# Designing a minibinder against a PilZ domain-containing protein

The target, a bacterial PilZ domain-containing protein: MLPINPDEQRVDFRVPVDILLNKYIKGRPYVARASNLSRRGLLVHRLFEPENEEVTVGLQFQLPGTERVITCAGRVIYEHRWLPANGVEFTHIAPEHQELLDSYVLDNLPWP

The starting minibinder: MSKEEERALGLRVAEILVNQYRRGEITAEVVLKFLEMGDEEFYKEYPEQKKERDEAKKEIKSQ

Here is the predicted structure of the unmutated complex.
Amino acid sequence: MLPINPDEQRVDFRVPVDILLNKYIKGRPYVARASNLSRRGLLVHRLFEPENEEVTVGLQFQLPGTERVITCAGRVIYEHRWLPANGVEFTHIAPEHQELLDSYVLDNLPWP
Amino acid sequence: MSKEEERALGLRVAEILVNQYRRGEITAEVVLKFLEMGDEEFYKEYPEQKKERDEAKKEIKSQ
Repeated sequence: MLPINPDEQRVDFRVPVDILLNKYIKGRPYVARASNLSRRGLLVHRLFEPENEEVTVGLQFQLPGTERVITCAGRVIYEHRWLPANGVEFTHIAPEHQELLDSYVLDNLPWP
Repeated sequence: MSKEEERALGLRVAEILVNQYRRGEITAEVVLKFLEMGDEEFYKEYPEQKKERDEAKKEIKSQ
């Protein structure tokens, strides 16, 4: 059964992940945690970062089960209703890294 | 087509596309775009995939 994103009225397929990552805010790294991933972005939980209003972030994370590290820029596009977490859209990502993300997401979708 | 048949068609086409990806015939991007785009938009961008959709539609209607 294919996953559906009910919050956006679009189908934006997301796979569950559990990734500790570096989130860069004004050039400073903070450890954060991602709980889902799509080709467009991550749901990123705030752990240690100070309260801020920055929407542009850097992201560095390893794809689970691989040696591949994704480094890209992101933009905070929403706040989660119940969790201290943001939807973060990838904004500056090398084509090679986008391809890795696409393959990872497709390979990890929960197929029936 | 009924709503149930449209869902079955979408799932069948997704299966076909995944198999094409696994055979190296298309990229993961194409599959993900199918899953995320509306049908009209997808087939405008990838008209070559209409044959597979038509075949899947016949399969669904023959059940």

All structures and outcomes here come from computation, and none was measured experimentally.

## 1. A28E/L32M

What does A28E/L32M, in the binder's second helix, do? Predicted affinity decreases, and the starting design stays. Binder Ala28 lay against target Asp102 and Leu106, and Leu32 against those two plus Arg39 and Val105. The variant cannot be placed reliably, so its contacts are unknown. A larger, acidic residue may crowd or repel target Asp102, though this pair cannot separate the two mutations.

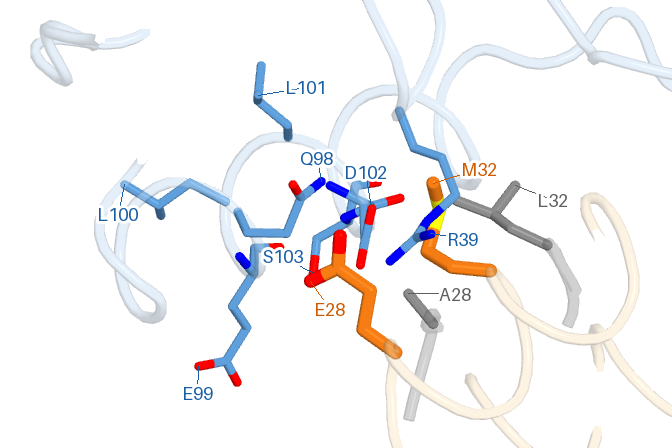
A28E/L32M laid onto the earlier pose near target Arg39 and Asp102, with old side chains gray, new ones orange and target residues blue. In every panel, a dashed line is a polar contact in that particular model; a bond that most other predictions lack is treated as absent in the text.

## 2. L32M

How does L32M fare alone? It is predicted to bind far more tightly and becomes the best design so far. Binder Met32 keeps leucine's contacts with target Arg39, Asp102 and Leu106 but leaves Val105. The binder repositions, and its Glu15 gains contact with target Pro112. Flexible, unbranched methionine may permit a better fit. The result also points to A28E as the liability in design 1.

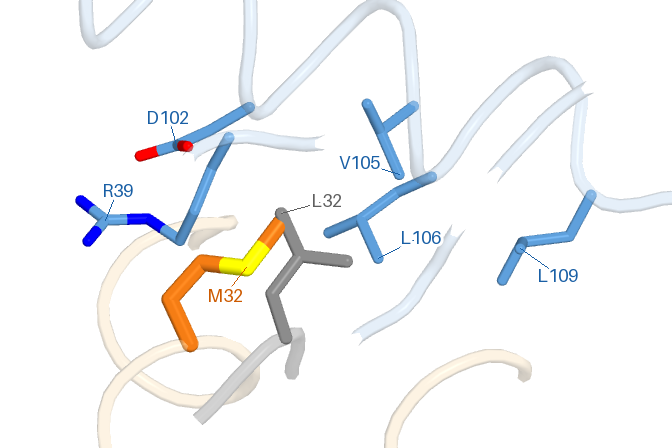
L32M beside target Arg39, Asp102, Val105 and Leu106.

## 3. E15V/M32D

What follows from E15V/M32D, one mutation in each of the first two helices? The calculation strongly disfavors it. Binder Glu15 rested against target Trp111 and Pro112, and Met32 against Arg39, Asp102 and Leu106. No dependable complex emerges. Aspartate would put a short, charged side chain beside target Leu106 and acidic Asp102, a plausible problem, but valine may contribute too.

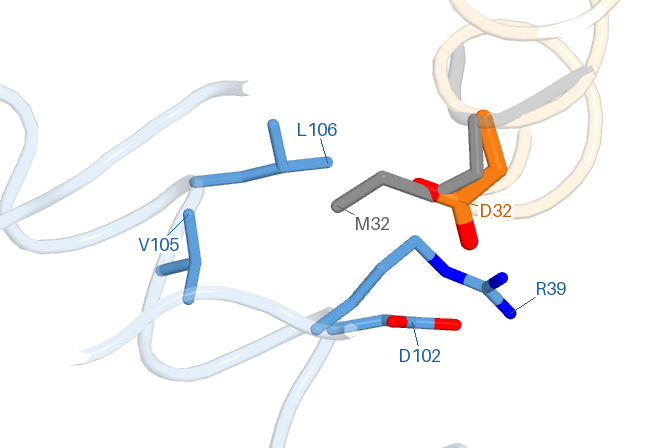
M32D laid onto the earlier pose near target Arg39, Asp102 and Leu106.

## 4. V31Y/L35A

How does the second helix take V31Y/L35A? The pair is predicted to be very damaging. Binder Val31 touched target Leu106 and Leu35 touched target Phe13, both hydrophobic pairings, and the variant's placement is uncertain. Tyrosine could be too bulky for the first spot, alanine too small for the second, or both.

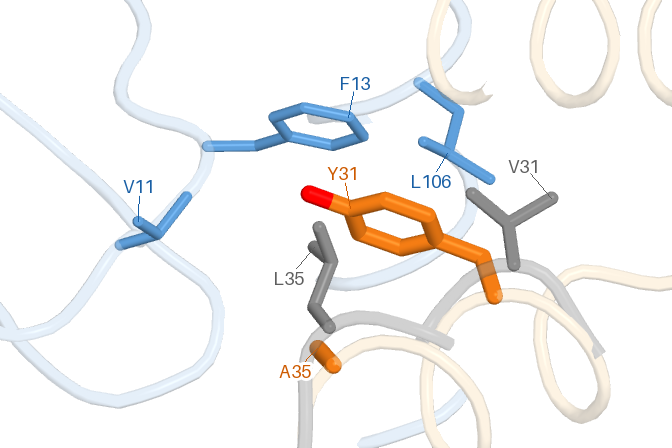
V31Y/L35A laid onto the earlier pose near target Val11, Phe13 and Leu106.

## 5. R22E/E36Q

What happens with R22E in the first helix and E36Q in the second? Predicted affinity decreases sharply. Binder Arg22 hydrogen-bonded to the backbone of target Leu106, Leu109, Trp111 and Pro112, while binder Glu36 formed a salt bridge with target Arg39. The new complex is unresolved. Glutamate cannot donate hydrogen bonds to backbone carbonyls and neutral glutamine cannot form a salt bridge, so either loss could matter.

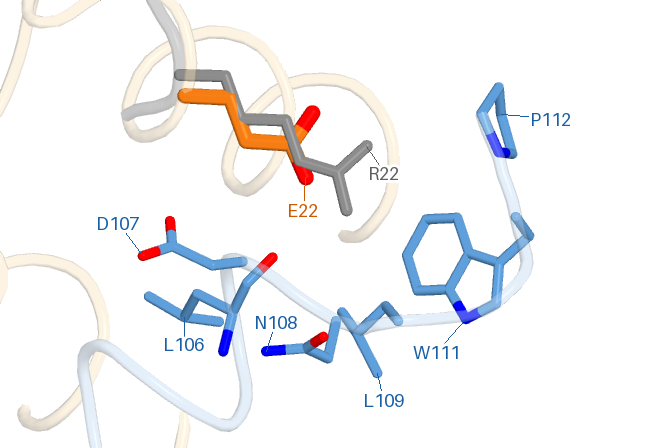
R22E laid onto the earlier pose near target Leu106, Leu109, Trp111 and Pro112.

## 6. E15I/R22E

And E15I/R22E, both in the first helix? This design underperforms badly in silico, with no trustworthy pose. Binder Glu15's contacts with target Trp111 and Pro112 are at stake, along with Arg22's backbone hydrogen bonds. Sharing R22E with design 5 makes that mutation a suspect, although design 3 also had a branched residue at position 15.

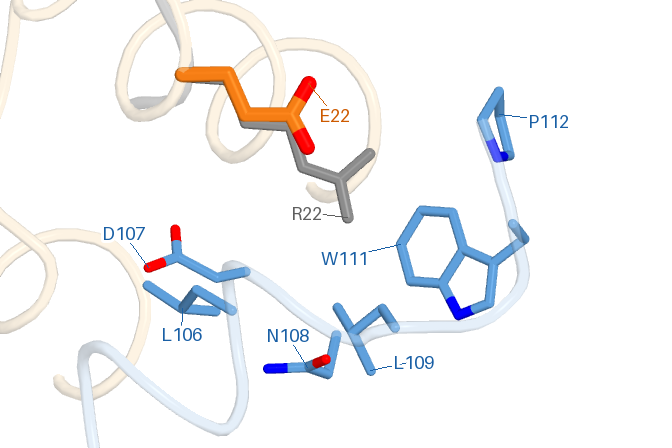
R22E laid onto the earlier pose beside the target stretch from Leu106 to Pro112.

## 7. E15R/L35M

Where does E15R/L35M, spanning the first two helices, lead? It is predicted to bind more tightly and becomes the best design so far. Binder Arg15 retains glutamate's contact with target Trp111 but not Pro112, and Met35 touches target Phe13 as leucine did. Binder Leu11 and Ala14 also gain contact with Trp111. Arginine suits aromatic rings and methionine adapts readily to them, but neither mutation can be credited alone.

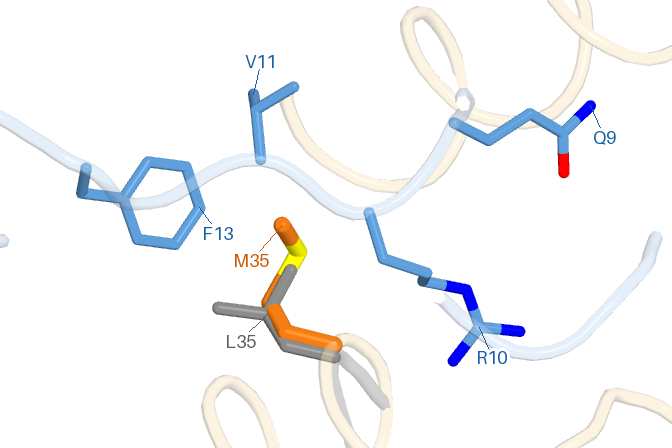
L35M near target Arg10, Val11 and Phe13, with the old binder laid onto the new pose.

## 8. Y21G

What is the effect of Y21G in the first helix? The mutant is predicted to bind far more weakly. Binder Tyr21 lay against target Ser103, Leu106 and Asp107, hydrogen-bonding to Asp107 and the Ser103 backbone. With glycine, no convincing complex forms. Losing both ring and hydroxyl probably removes an anchor, and glycine may also loosen the helix.

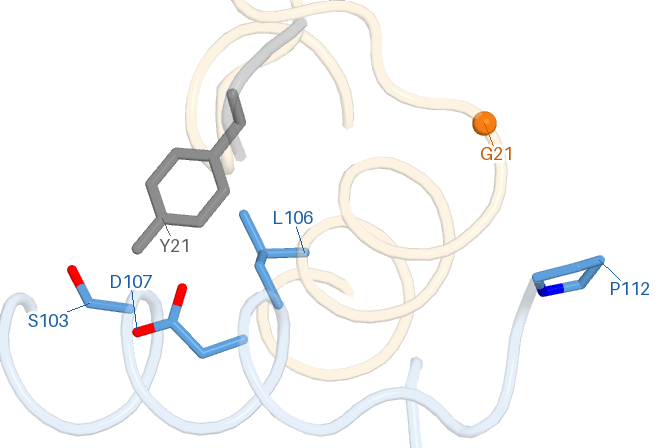
Y21G laid onto the earlier pose near target Ser103, Leu106 and Asp107.

## 9. R7S

What about R7S, early in the first helix? It is predicted to be tolerated, with no clear gain, and is not carried forward. Binder Arg7 formed a salt bridge with target Glu8, whereas serine makes no lasting contact. The binder moves, and its Arg22 loses the hydrogen bond to target Trp111's backbone. Both interactions appear dispensable here.

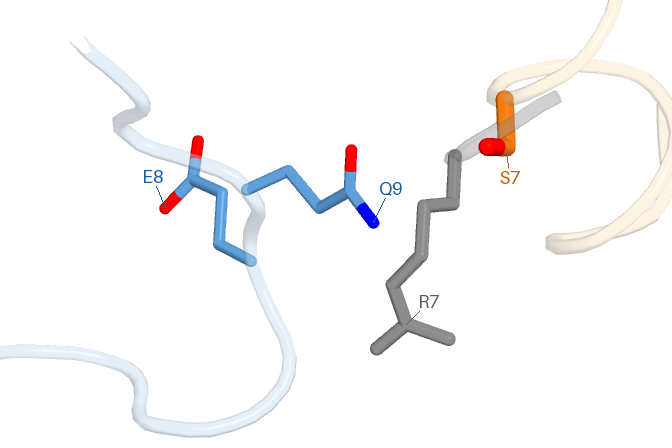
R7S near target Glu8 and Gln9.

## 10. A14I/F34Y

How does A14I in the first helix fare with F34Y in the second? Predicted affinity increases, making this the best design so far. Binder Ala14 touched target Trp111, while Ile14 reaches Ile4 and Phe13 instead. Binder Phe34 had no persistent partner, but Tyr34 lies against target Arg10 and hydrogen-bonds to it, including through backbone.

Binder Ala28 gains contact with target Asp102, while Leu11 loses its contact with target Trp111 and Arg22 its bond to that residue's backbone. Added hydrophobic bulk and a new hydroxyl could each explain the gain.

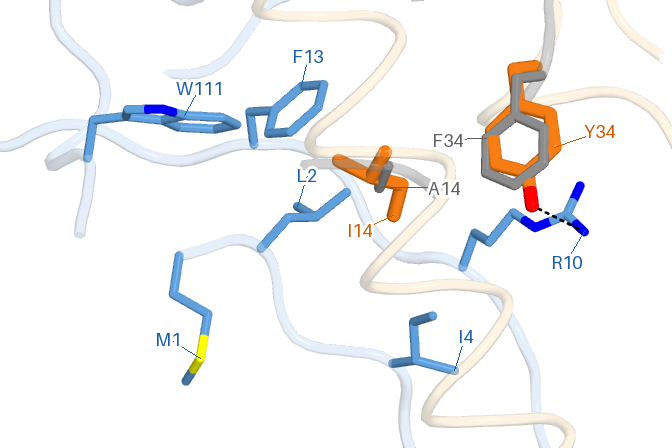
A14I/F34Y among target Ile4, Arg10, Phe13 and Trp111.

## 11. R12M/V13M

What comes of R12M/V13M, neighbors in the first helix? Predicted affinity is about the same, so design 10 stays. Neither position engages the target consistently, before or after. Binder Ile14 gains contact with target Pro3, and Arg22 bonds to target Pro112's backbone, without evident benefit.

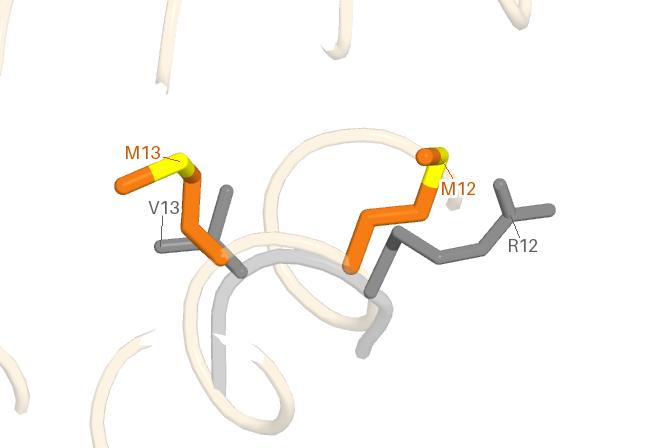
R12M/V13M, with no target residue close enough to draw.

## 12. R12M

And R12M by itself? The calculation is indifferent, and the mutation is not kept. Neither arginine nor methionine at binder position 12 holds a target contact, which probably explains why removing the charge matters little.

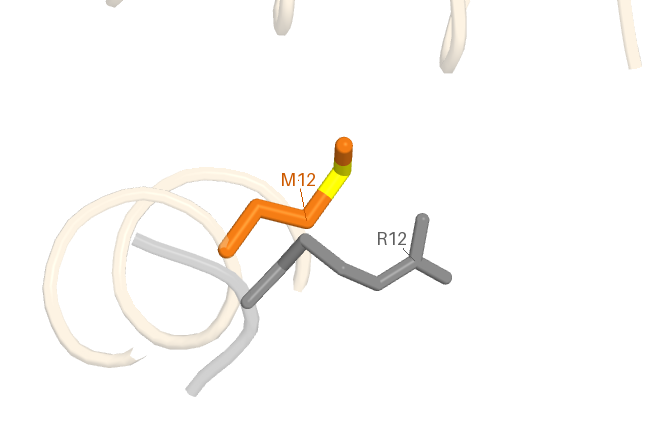
R12M, with no target residue within drawing range.

## 13. A28I

How does A28I in the second helix turn out? The calculation disfavors it heavily. Binder Ala28 sat against target Asp102, and the isoleucine variant has no reliable placement. Together with design 1, this suggests too little room for a larger side chain, whether charged or hydrophobic.

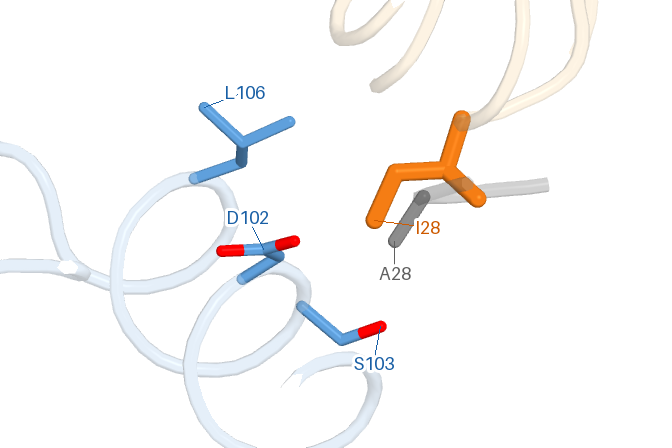
A28I laid onto the earlier pose near target Asp102, Ser103 and Leu106.

## 14. G10A/G38P

What do G10A in the first helix and G38P in the loop after the second do? They are predicted to be tolerated but leave the best design so far in place. Binder Gly10 grazed target Ile4, and alanine grazes Ile4 and Arg10. Proline loses binder Gly38's faint contact with target Arg10. Binder Lys3 and Ile14 gain contacts with target Glu8 and Pro3, respectively, though these seem to count for little.

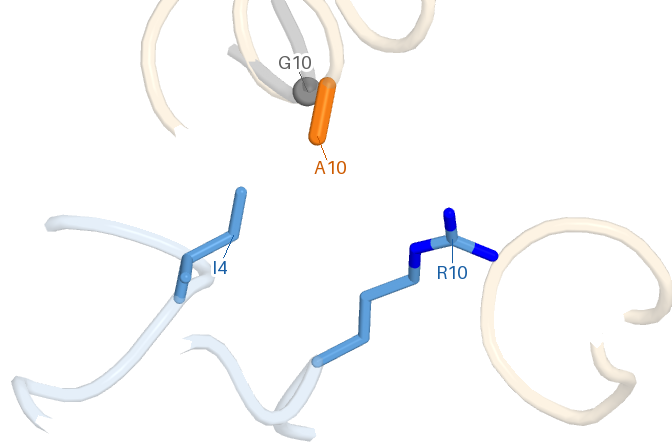
G10A near target Ile4 and Arg10.

## 15. I14L/R22H

How does the first helix respond to I14L/R22H? The design underperforms in silico and is set aside. Binder position 14 trades target Ile4 and Phe13 for Trp111. Binder His22 hydrogen-bonds to target Asp107, replacing arginine's bonds to the Leu106 and Leu109 backbone.

As the binder resettles, its Leu11 and Met32 gain target Pro112 and Val105, respectively, but Val18 loses target Leu109 and Tyr21 loses Asp107. Leucine's different branching or histidine's shorter reach could be responsible.

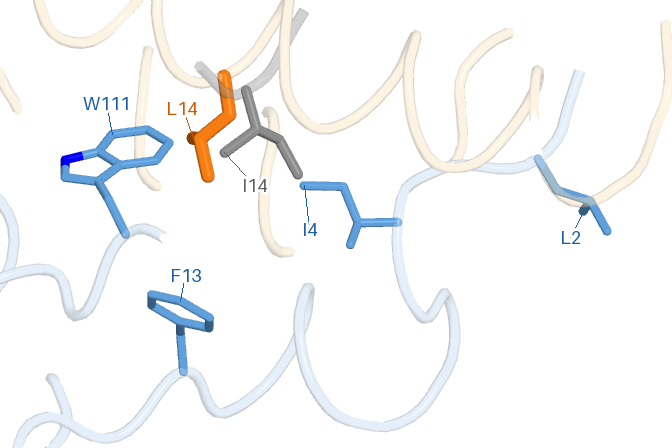
I14L among target Leu2, Ile4, Phe13 and Trp111.

## 16. I14L/Y21L

What does I14L/Y21L do in the same helix? It is predicted to bind much more weakly and is not kept. Binder Leu14 touches target Phe13, Leu106 and Trp111 but loses Ile4. Leu21 keeps none of tyrosine's hold on target Ser103, Leu106 and Asp107.

The binder shifts, gaining contacts with target Val11, Phe13 and Pro112, while its Leu11 leaves target Ile4, Val18 leaves Leu109, and Arg22 releases the Leu106 backbone. Design 8 makes losing tyrosine a likely cause, though I14L may share the blame.

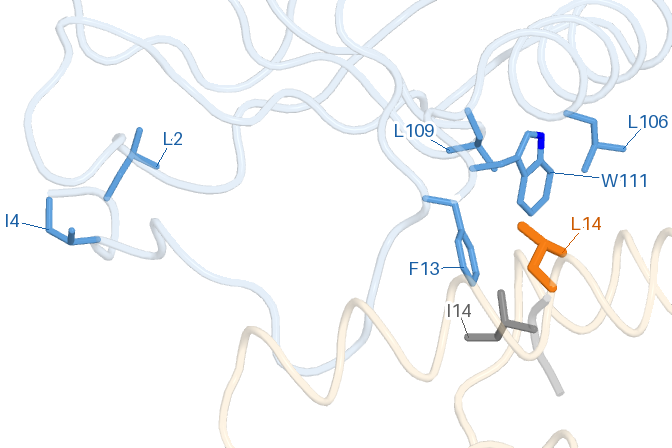
I14L among target Ile4, Phe13, Leu106 and Trp111.

## What this target wants

The best overall is design 10, carrying A14I/E15R/L32M/F34Y/L35M. It has a confidently modelled interface and is predicted to bind far more tightly than the start.

Its sequence: MSKEEERALGLRVIRILVNQYRRGEITAEVVMKYMEMGDEEFYKEYPEQKKERDEAKKEIKSQ

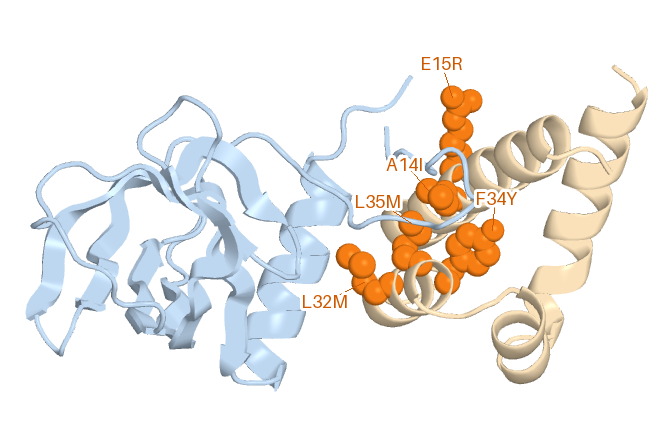
The final complex, with the target pale blue, the binder pale orange and side chains that differ from the start as orange spheres.

The predictions favor a hydrophobic center, with binder Ile14, Val31, Met32 and Met35 around target Phe13, Val31 and Met32 also meeting Leu106, and Val18 against target Leu109 and Trp111. The clearest single-mutation evidence supports flexible methionine at 32, small alanine at 28, and tyrosine at 21, whose ring and hydroxyl suit target Leu106 and Asp107.

Around this center, the favored design places binder Arg15 against target Trp111, Arg22 donating hydrogen bonds to the target backbone, Glu36 paired with target Arg39, and Tyr34 and Asp39 engaging target Arg10. Asp39 was never varied, and the others changed only in pairs, so their individual worth is less certain. Binder positions 7, 10, 12, 13 and 38 tolerate the substitutions tried.

The calculations argue against enlarging binder Ala28 or removing Tyr21. More tentatively, they disfavor aspartate at 32, replacing Arg22, leucine at 14, valine or isoleucine at 15, and a bulky residue at 31 combined with a small one at 35.